# Interface edits in an antibody Fv designed against an AraC/XylS-type domain

The target was an HTH araC/xylS-type domain-containing protein from the Bacteroidota/Chlorobiota group, and the sequence used may represent a single domain.

Target sequence: MIALTGVSASRFVRNYRLEHAHQLLQNKVGTVSEIAYRVGYSSPAYFTKCFTEDYGISPSQVKKEV

Starting Fv: VH: QVQLQESGPGLVKPSETLSLTCTVSGGSILAKQIELGWIRQPPGKGLEWIGSISHSRSTYYNPSLKSRVTISVDTSKNQFSLKMNSMTAADTAVYYCARLYLQVSPSSPGRRRSFVVYWGQGTLVTVSS VL: QSALTQPPSVSGAPGQRVAISCTGSSALIGEDNSVHWYQQLPRTAPKLLIYGNSNRKSGVPDRFSGSQSGTSASLVITGLQPEDEADYFCQSTDSSTEDVVFGTGTKVTVL

Predicted starting complex, target first:
Amino acid sequence: MIALTGVSASRFVRNYRLEHAHQLLQNKVGTVSEIAYRVGYSSPAYFTKCFTEDYGISPSQVKKEV
Amino acid sequence: QVQLQESGPGLVKPSETLSLTCTVSGGSILAKQIELGWIRQPPGKGLEWIGSISHSRSTYYNPSLKSRVTISVDTSKNQFSLKMNSMTAADTAVYYCARLYLQVSPSSPGRRRSFVVYWGQGTLVTVSS
Amino acid sequence: QSALTQPPSVSGAPGQRVAISCTGSSALIGEDNSVHWYQQLPRTAPKLLIYGNSNRKSGVPDRFSGSQSGTSASLVITGLQPEDEADYFCQSTDSSTEDVVFGTGTKVTVL
């Protein structure tokens, strides 16, 4: 899949996990920590860092806005 | 808390260009899956979407207005703007700026679908000689 | 082109239930499209009530609920209160053009 998409395997997995997390956040399915674990992160702090880097808005801010 | 505030002239002469600015406070103006938009409402009538701009600055316009509308972003001022050319009396309306979220759906990935999370207070623009 | 149709008005006494329909083509309401709802109090900007058919925005009382079936969506207000007197708009995105489309609007009157 990597060569066809132009992204590394780790970046592809990161994109997939964060897109799934965004769906869960927007639909109010659990706390930030619960969502982080559910999409495959072992550290909610690291999840928040990655999500905020890629999305430009924190997971908790998404929950507050919706 | 995110807040949006329109600014610009309340009176525009026919055939001239409307220029409105929306100042965003309490949150970032550019974020993935968030768009910035303009919506208008003629007095006593319904809501009409004018257009939206994505965090990558792609623009999407109502086809009935597309030929005369431009939306742009100024991140240094945390603002976005609407220009609408060739104003007529039919363009008299309250103009709202808007913060939209793109709805995420695994069944239809890649399609843009949006809803308005925050609206500006609105500014009445009257087109009159 | 595509339109979202709502009844022009509905009314109810305090404490009663009112429902507002929103109907459209399959390009506007269907399995691939969600319907969102906005409340516009007199002389104010609209505000989001319901997004994604049935999710209440933070702070919206649970007496407001939304649903979608086929090419129709509904906003229901139970326990109607005087402050619910407002205009209500549905909204979706056209699945073929990605245009944002608002419904025709419904005035709710509290008797």
């Amino acid at each position: 899949m990597i060569a066809l998409t132009g992204v590394s395997a780790s970046r592809f997995v990161r994109n997939y996990r964060l897109e799934h997390a965004h769906q869960l956040l927007q639909n109010k399915v659990g706390t930030v920590s619960e969502i982080a674990y559910r999409v495959g992160y072992s550290s909610p702090a690291y999840f928040t860092k990655c999500f905020t880097e890629d999305y430009g808005i924190s997971p908790s801010q998404v929950k507050k806005e919706v | 808390q995110v807040q949006l505030q329109e600014s610009g002239p309340g009176l525009v002469k026919p055939s001239e260009t409307l220029s409105l600015t929306c100042t965003v406070s309490g949150g970032s103006i550019l974020a993935k899956q968030i768009e910035l938009g303009w919506i208008r409402q003629p007095p006593g009538k319904g809501l009409e979407w004018i257009g939206s701009i994505s965090h990558s600055r792609s623009t999407y316009y109502n086809p009935s207005l597309k030929s005369r509308v431009t939306i742009s972003v100024d991140t240094s001022k945390n603002q976005f703007s609407l220009k609408m050319n060739s104003m007529t009396a039919a363009d008299t309306a309250v103009y709202y700026c808007a913060r939209l979220y793109l709805q995420v759906s695994p069944s239809s990935p890649g399609r843009r679908r949006s809803f308005v999370v925050y609206w500006g207070q609105g500014t009445l623009v009257t087109v009159s000689s | 082109q595509s339109a979202l149709t709502q009844p022009p008005s509905v009314s109810g006494a305090p404490g009663q239930r009112v429902a507002i329909s929103c109907t459209g083509s399959s390009a506007l309401i269907g399995e691939d499209n969600s319907v969102h709802w906005y409340q516009q109090l007199p002389r104010t900007a609209p505000k989001l009530l319901i997004y994604g058919n049935s999710n209440r925005k933070s702070g919206v009382p649970d007496r407001f609920s939304g649903s979608q079936s086929g090419t129709s969506a509904s906003l229901v207000i139970t326990g109607l209160q005087p402050e619910d007197e407002a205009d209500y708009f549905c909204q979706s995105t056209d699945s073929s053009t990605e245009d944002v489309v608002f419904g025709t609007g419904t005035k709710v009157t509290v008797l």

The site was mostly helical and comprised two stretches of the target, Tyr16 to Lys28 and Asp54 to the terminal Val66. Binder residues are labelled heavy or light and numbered sequentially along each chain, not by an antibody scheme. All structures and effects were computed, and none was measured experimentally. The starting Fv served as the current lead until a mutant improved on it.

## The heavy-chain loops at target Gln26 and Tyr55

The first mutant carried heavy p.Leu102Phe/p.Phe115Asn in CDR-H3. Both original residues touched target Gln26, the leucine through a backbone hydrogen bond and the phenylalanine through packing. In predicted binding, the mutant underperformed the current lead. It could not be placed reliably on the target, and the effects of its two edits could not be separated.

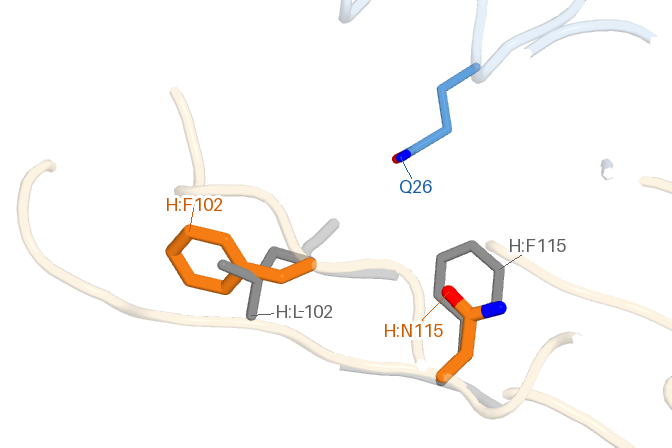
Heavy p.Leu102Phe/p.Phe115Asn laid onto the earlier pose near target Gln26, with old side chains in gray, new ones in orange and target residues in blue. Here and below, any dashes link polar atoms that lie close in one sampled model; only those that persist from model to model count as bonds in the text.

Heavy p.Phe115Tyr added a hydroxyl to the ring that lay against target Gln26. The computed advantage went to the current lead. The Fv adopted a different pose, in which the tyrosine only grazed target Ile57 and Glu65. A polar ring tip may have been poorly accommodated in the original arrangement.

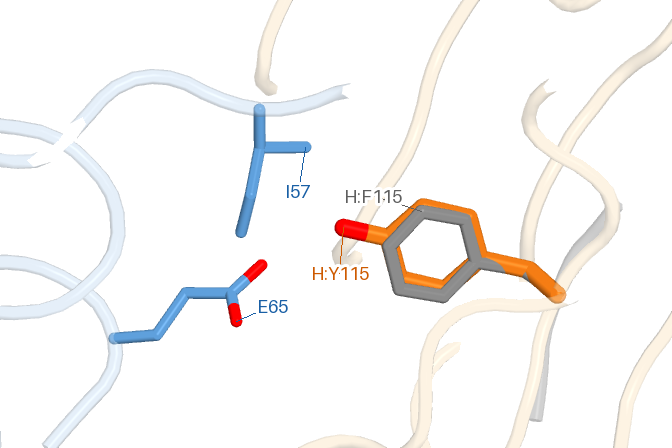
Heavy p.Phe115Tyr with target Ile57 and Glu65, the old binder laid onto the new pose.

Heavy p.Gln103Tyr/p.Val104Glu altered adjacent CDR-H3 residues. The glutamine had brushed target Gln26, while the valine had packed against target His22 and Gln23 and hydrogen-bonded through its backbone to Gln26. The pair was predicted to be detrimental to binding. In a changed pose, the tyrosine met target Val66 and the glutamate found no lasting partner. Placing a charge at a packing position was a plausible cause, although neither edit was tested alone.

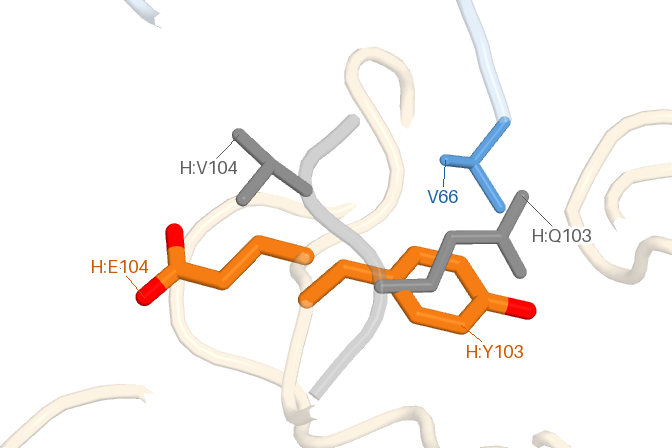
Heavy p.Gln103Tyr/p.Val104Glu with target Val66, the old binder laid onto the new pose.

Heavy p.Phe115Leu exchanged the ring beside target Gln26 for a smaller, branched hydrocarbon. This sequence was modelled as binding far more loosely than the current lead. No dependable pose emerged, but the result suggested that hydrophobicity alone could not replace the phenyl ring.

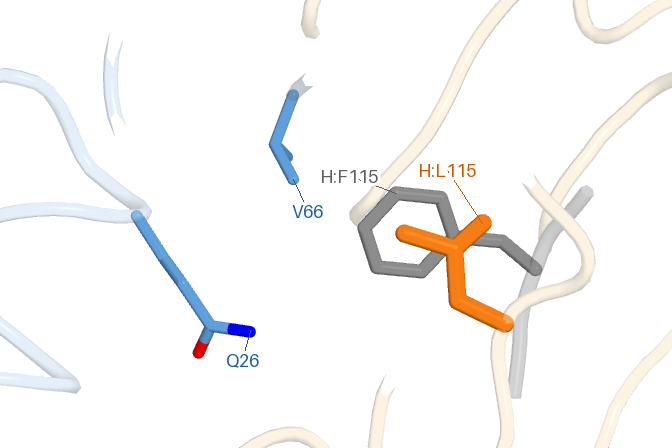
Heavy p.Phe115Leu with target Gln26 and Val66.

Heavy p.Lys32His/p.Phe115Met replaced the same ring together with a CDR-H1 lysine, which had rested on target Tyr55 and shared a backbone-to-backbone hydrogen bond with it. The mutant showed poorer predicted binding. Its placement was too uncertain to reveal new contacts, and either edit could have been responsible.

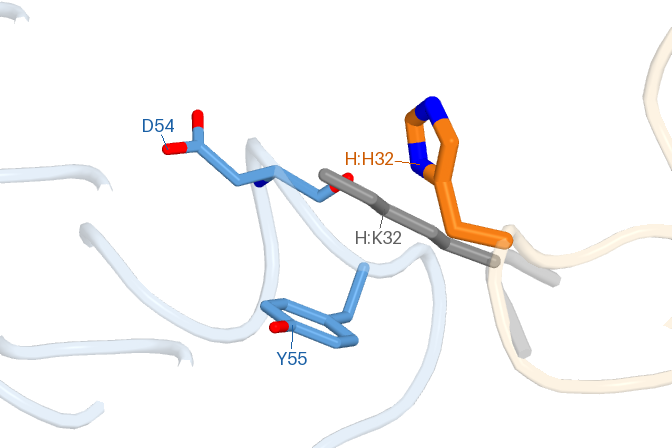
Heavy p.Lys32His with target Asp54 and Tyr55, the mutant laid onto the earlier pose.

## The light-chain framework

Light p.Tyr51Ile replaced a framework tyrosine that hydrogen-bonded to the backbone of target Gln26 and packed against Gln26 and Val66. The mutant was predicted to underperform the current lead by a wide margin. It yielded no trustworthy pose. Isoleucine offered neither a hydroxyl nor a flat ring, and either loss may have mattered.

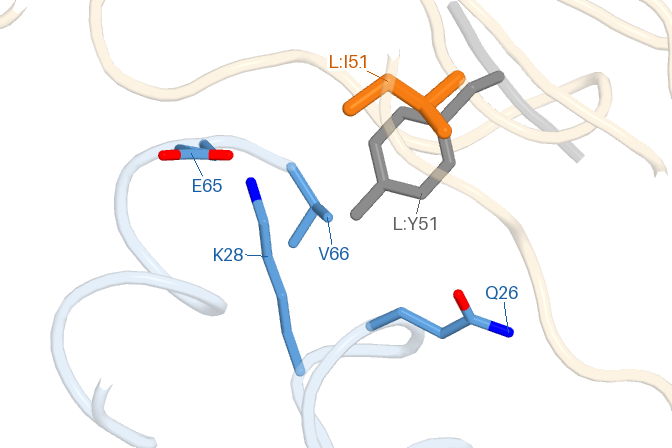
Light p.Tyr51Ile with target Gln26, Lys28, Glu65 and Val66.

## The helix around target His22 and the target's C terminus

Heavy p.Gln33Tyr changed a CDR-H1 glutamine that lay against target His22 and Tyr55. Against the current lead, the predicted advantage went to the mutant, and the edit was carried forward. The tyrosine kept that packing and added a hydrogen bond to target Glu19, although heavy Phe115 lost its contact with target Gln26. The ring probably suited its aromatic neighbours while holding the hydroxyl within reach of the glutamate.

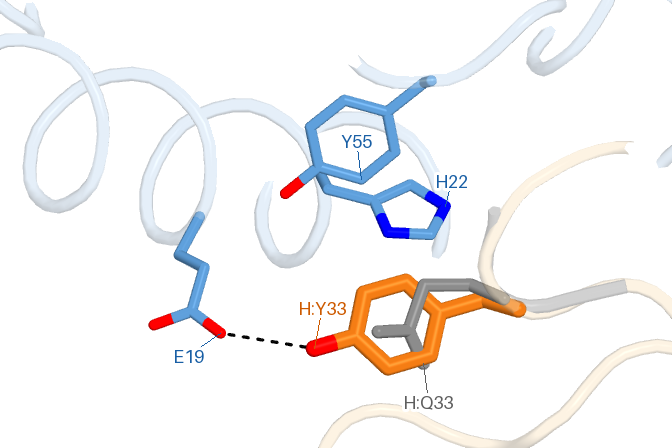
Heavy p.Gln33Tyr with target Glu19, His22 and Tyr55.

Heavy p.Val104Tyr enlarged the valine, which now packed against target His22, Gln23 and Gln26 and retained its backbone hydrogen bond to Gln26. Applied to the current lead, the edit was predicted to harm binding. The tyrosine kept only the packing on target Gln23, and heavy Pro106 lost its own contact with that residue. The ring may have been too bulky to let the loop lie close to the helix.

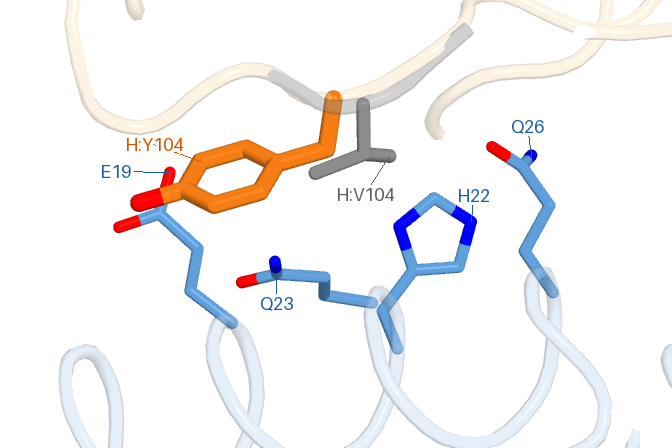
Heavy p.Val104Tyr with target Glu19, His22, Gln23 and Gln26.

The next mutant was heavy p.Arg99Tyr/light p.Tyr51Leu. The CDR-H3 arginine had formed a salt bridge with target Glu65, while the framework tyrosine had hydrogen-bonded to the backbone of target Gln26 and packed against Lys28 and Val66. This sequence was expected to bind much more loosely. No reliable complex was obtained. Removing the positive charge and the framework hydroxyl could both have contributed, in unknown proportions.

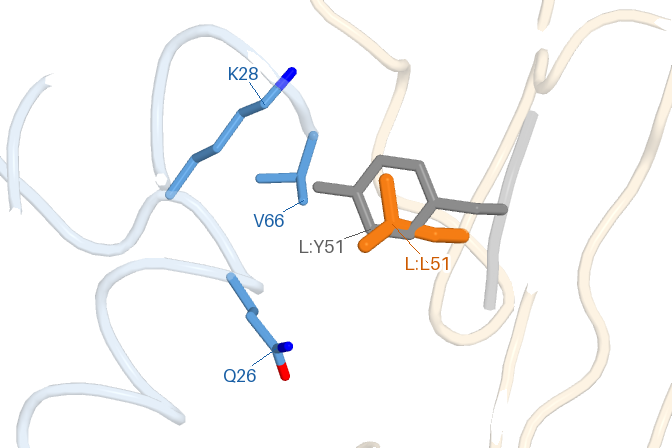
Light p.Tyr51Leu with target Gln26, Lys28 and Val66.

Heavy p.Pro106Leu/light p.Lys57Arg replaced a CDR-H3 proline resting on target Gln23 and a CDR-L2 lysine hydrogen-bonded to the backbone of target Glu65. The mutant showed better predicted binding and became the current lead. The leucine packed against target Tyr16, Glu19 and His20, and its backbone hydrogen-bonded to Gln23. The arginine preserved the lysine's bond and also lay against target Val66. Elsewhere, heavy Val104 reached target Glu19, and heavy Phe115 reached target Val66. Broader packing and the backbone freedom gained by removing proline may have helped, but neither edit could be credited alone.

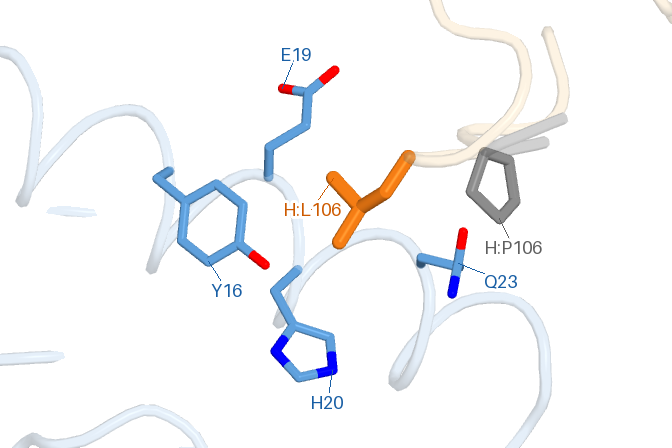
Heavy p.Pro106Leu with target Tyr16, Glu19, His20 and Gln23.

Heavy p.Ser105Arg changed a CDR-H3 serine in marginal contact with target Gln23. Computed binding roughly paralleled that of the current lead, which was retained. The arginine likewise only skimmed target Gln23, and heavy Phe115 lost its packing on target Val66. The extra length and charge apparently found little to engage.

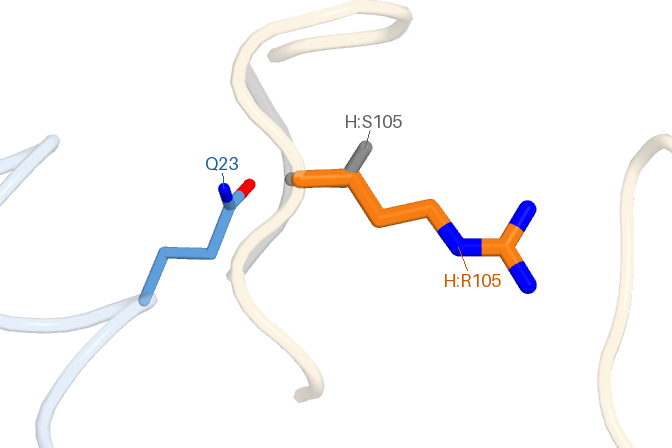
Heavy p.Ser105Arg with target Gln23.

## CDR-H1 and the loop around target Ile57

Heavy p.Ser28Pro replaced a serine that had initially hydrogen-bonded to the backbone of target Gly56 but had no persistent contact in the current lead. The predicted comparison favored the mutant, and the edit was kept. The proline packed against target Ile57, heavy Val2 met target Glu65, and the backbone of heavy Gly26 hydrogen-bonded to target Gln61. Heavy Phe115 no longer packed against target Val66. Proline probably supplied a nonpolar partner for the isoleucine and may also have steadied the loop.

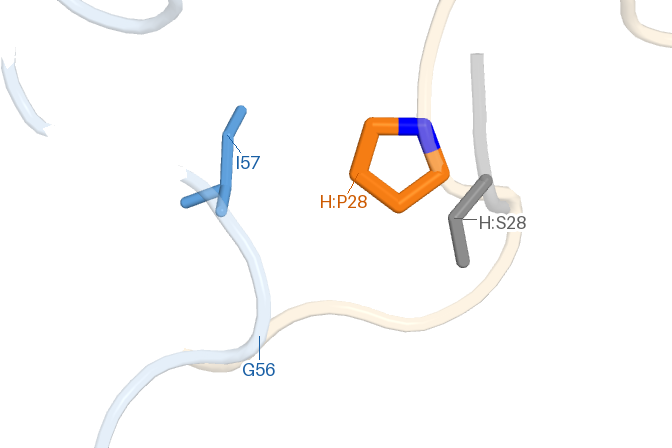
Heavy p.Ser28Pro with target Gly56 and Ile57.

Heavy p.Ile29Phe enlarged the neighbouring residue, which made no stable contact with the target. The edit was predicted to be detrimental. The phenylalanine gained no steady contact either. Heavy Ile34 picked up target Ile57, but heavy Val2, Gly26 and Ala31 lost their respective contacts with target Glu65, Gln61 and Ile57. This suggested an indirect effect on the shape of CDR-H1.

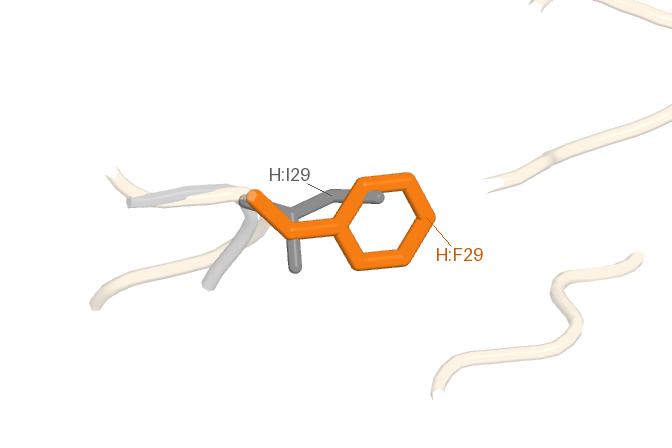
Heavy p.Ile29Phe, with no target residue close enough to be drawn.

## The base of CDR-H3 and the CDR-L1 loop

Heavy p.Tyr118Asn removed a CDR-H3 ring that lay against target Glu65. The resulting sequence was modelled as binding far more loosely than the current lead. The asparagine scarcely reached that glutamate, and heavy Val2, Gly26 and Pro28 lost their contacts, although heavy Tyr101 gained interactions with target His22 and Gln26. The ring may have both covered the glutamate and supported the adjoining heavy-chain surface.

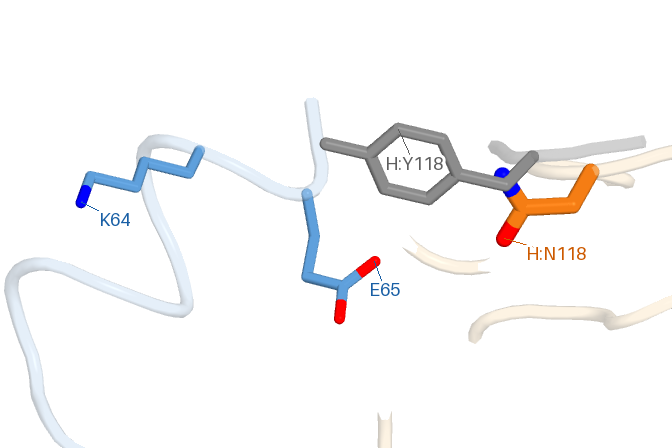
Heavy p.Tyr118Asn with target Lys64 and Glu65.

Light p.Glu31Asp shortened a CDR-L1 residue that had no sustained contact with the target. The mutant showed essentially unchanged predicted binding and was not adopted. The aspartate also stayed out of the interface, so a charge-preserving change presumably mattered little.

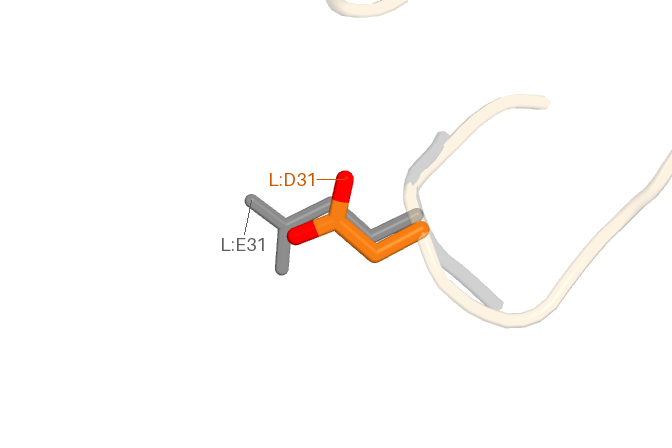
Light p.Glu31Asp, with no target residue near enough to be shown.

## The interface as a whole

The best design carried heavy p.Ser28Pro/p.Gln33Tyr/p.Pro106Leu and light p.Lys57Arg. Its predicted binding was far better than that of the starting Fv, and its interface was modelled with confidence.

Final Fv: VH: QVQLQESGPGLVKPSETLSLTCTVSGGPILAKYIELGWIRQPPGKGLEWIGSISHSRSTYYNPSLKSRVTISVDTSKNQFSLKMNSMTAADTAVYYCARLYLQVSLSSPGRRRSFVVYWGQGTLVTVSS VL: QSALTQPPSVSGAPGQRVAISCTGSSALIGEDNSVHWYQQLPRTAPKLLIYGNSNRRSGVPDRFSGSQSGTSASLVITGLQPEDEADYFCQSTDSSTEDVVFGTGTKVTVL

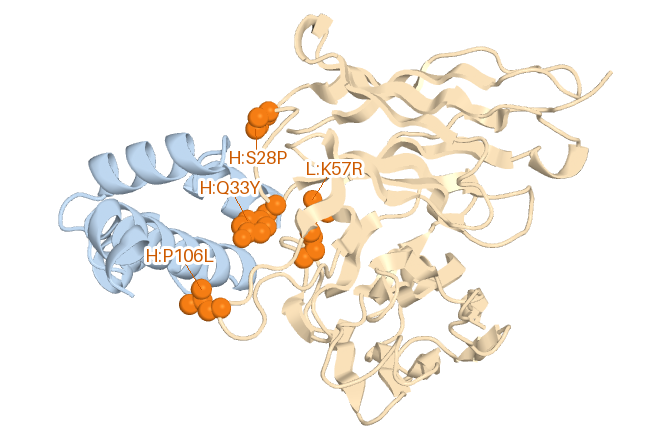
The final complex, with the target in pale blue, the binder in pale orange and side chains that differ from the start as orange spheres.

Along the helix from target Tyr16 to Gln26, the predictions favored a hydrogen-bonding aromatic at heavy 33 and a compact nonpolar residue at heavy 104. They also favored leucine at heavy 106, tested only together with arginine at light 57. The backbones of heavy 102, 104 and 106 supplied hydrogen bonds to this helix. Nearby, proline at heavy 28 suited target Ile57, and heavy Lys32 paired with the backbone of target Tyr55.

Around target Glu65 and Val66, the favored design kept a salt bridge from heavy Arg99, tyrosines at heavy 101, heavy 118 and light 51, and hydrogen bonds from CDR-L2 to the target backbone. Phenylalanine was preferred at heavy 115, although its intermittent contacts did not explain why. The predictions argued against removing the rings at light 51, heavy 115 or heavy 118, against adding bulk at heavy 29 or 104 and, less certainly, against placing a negative charge at heavy 104.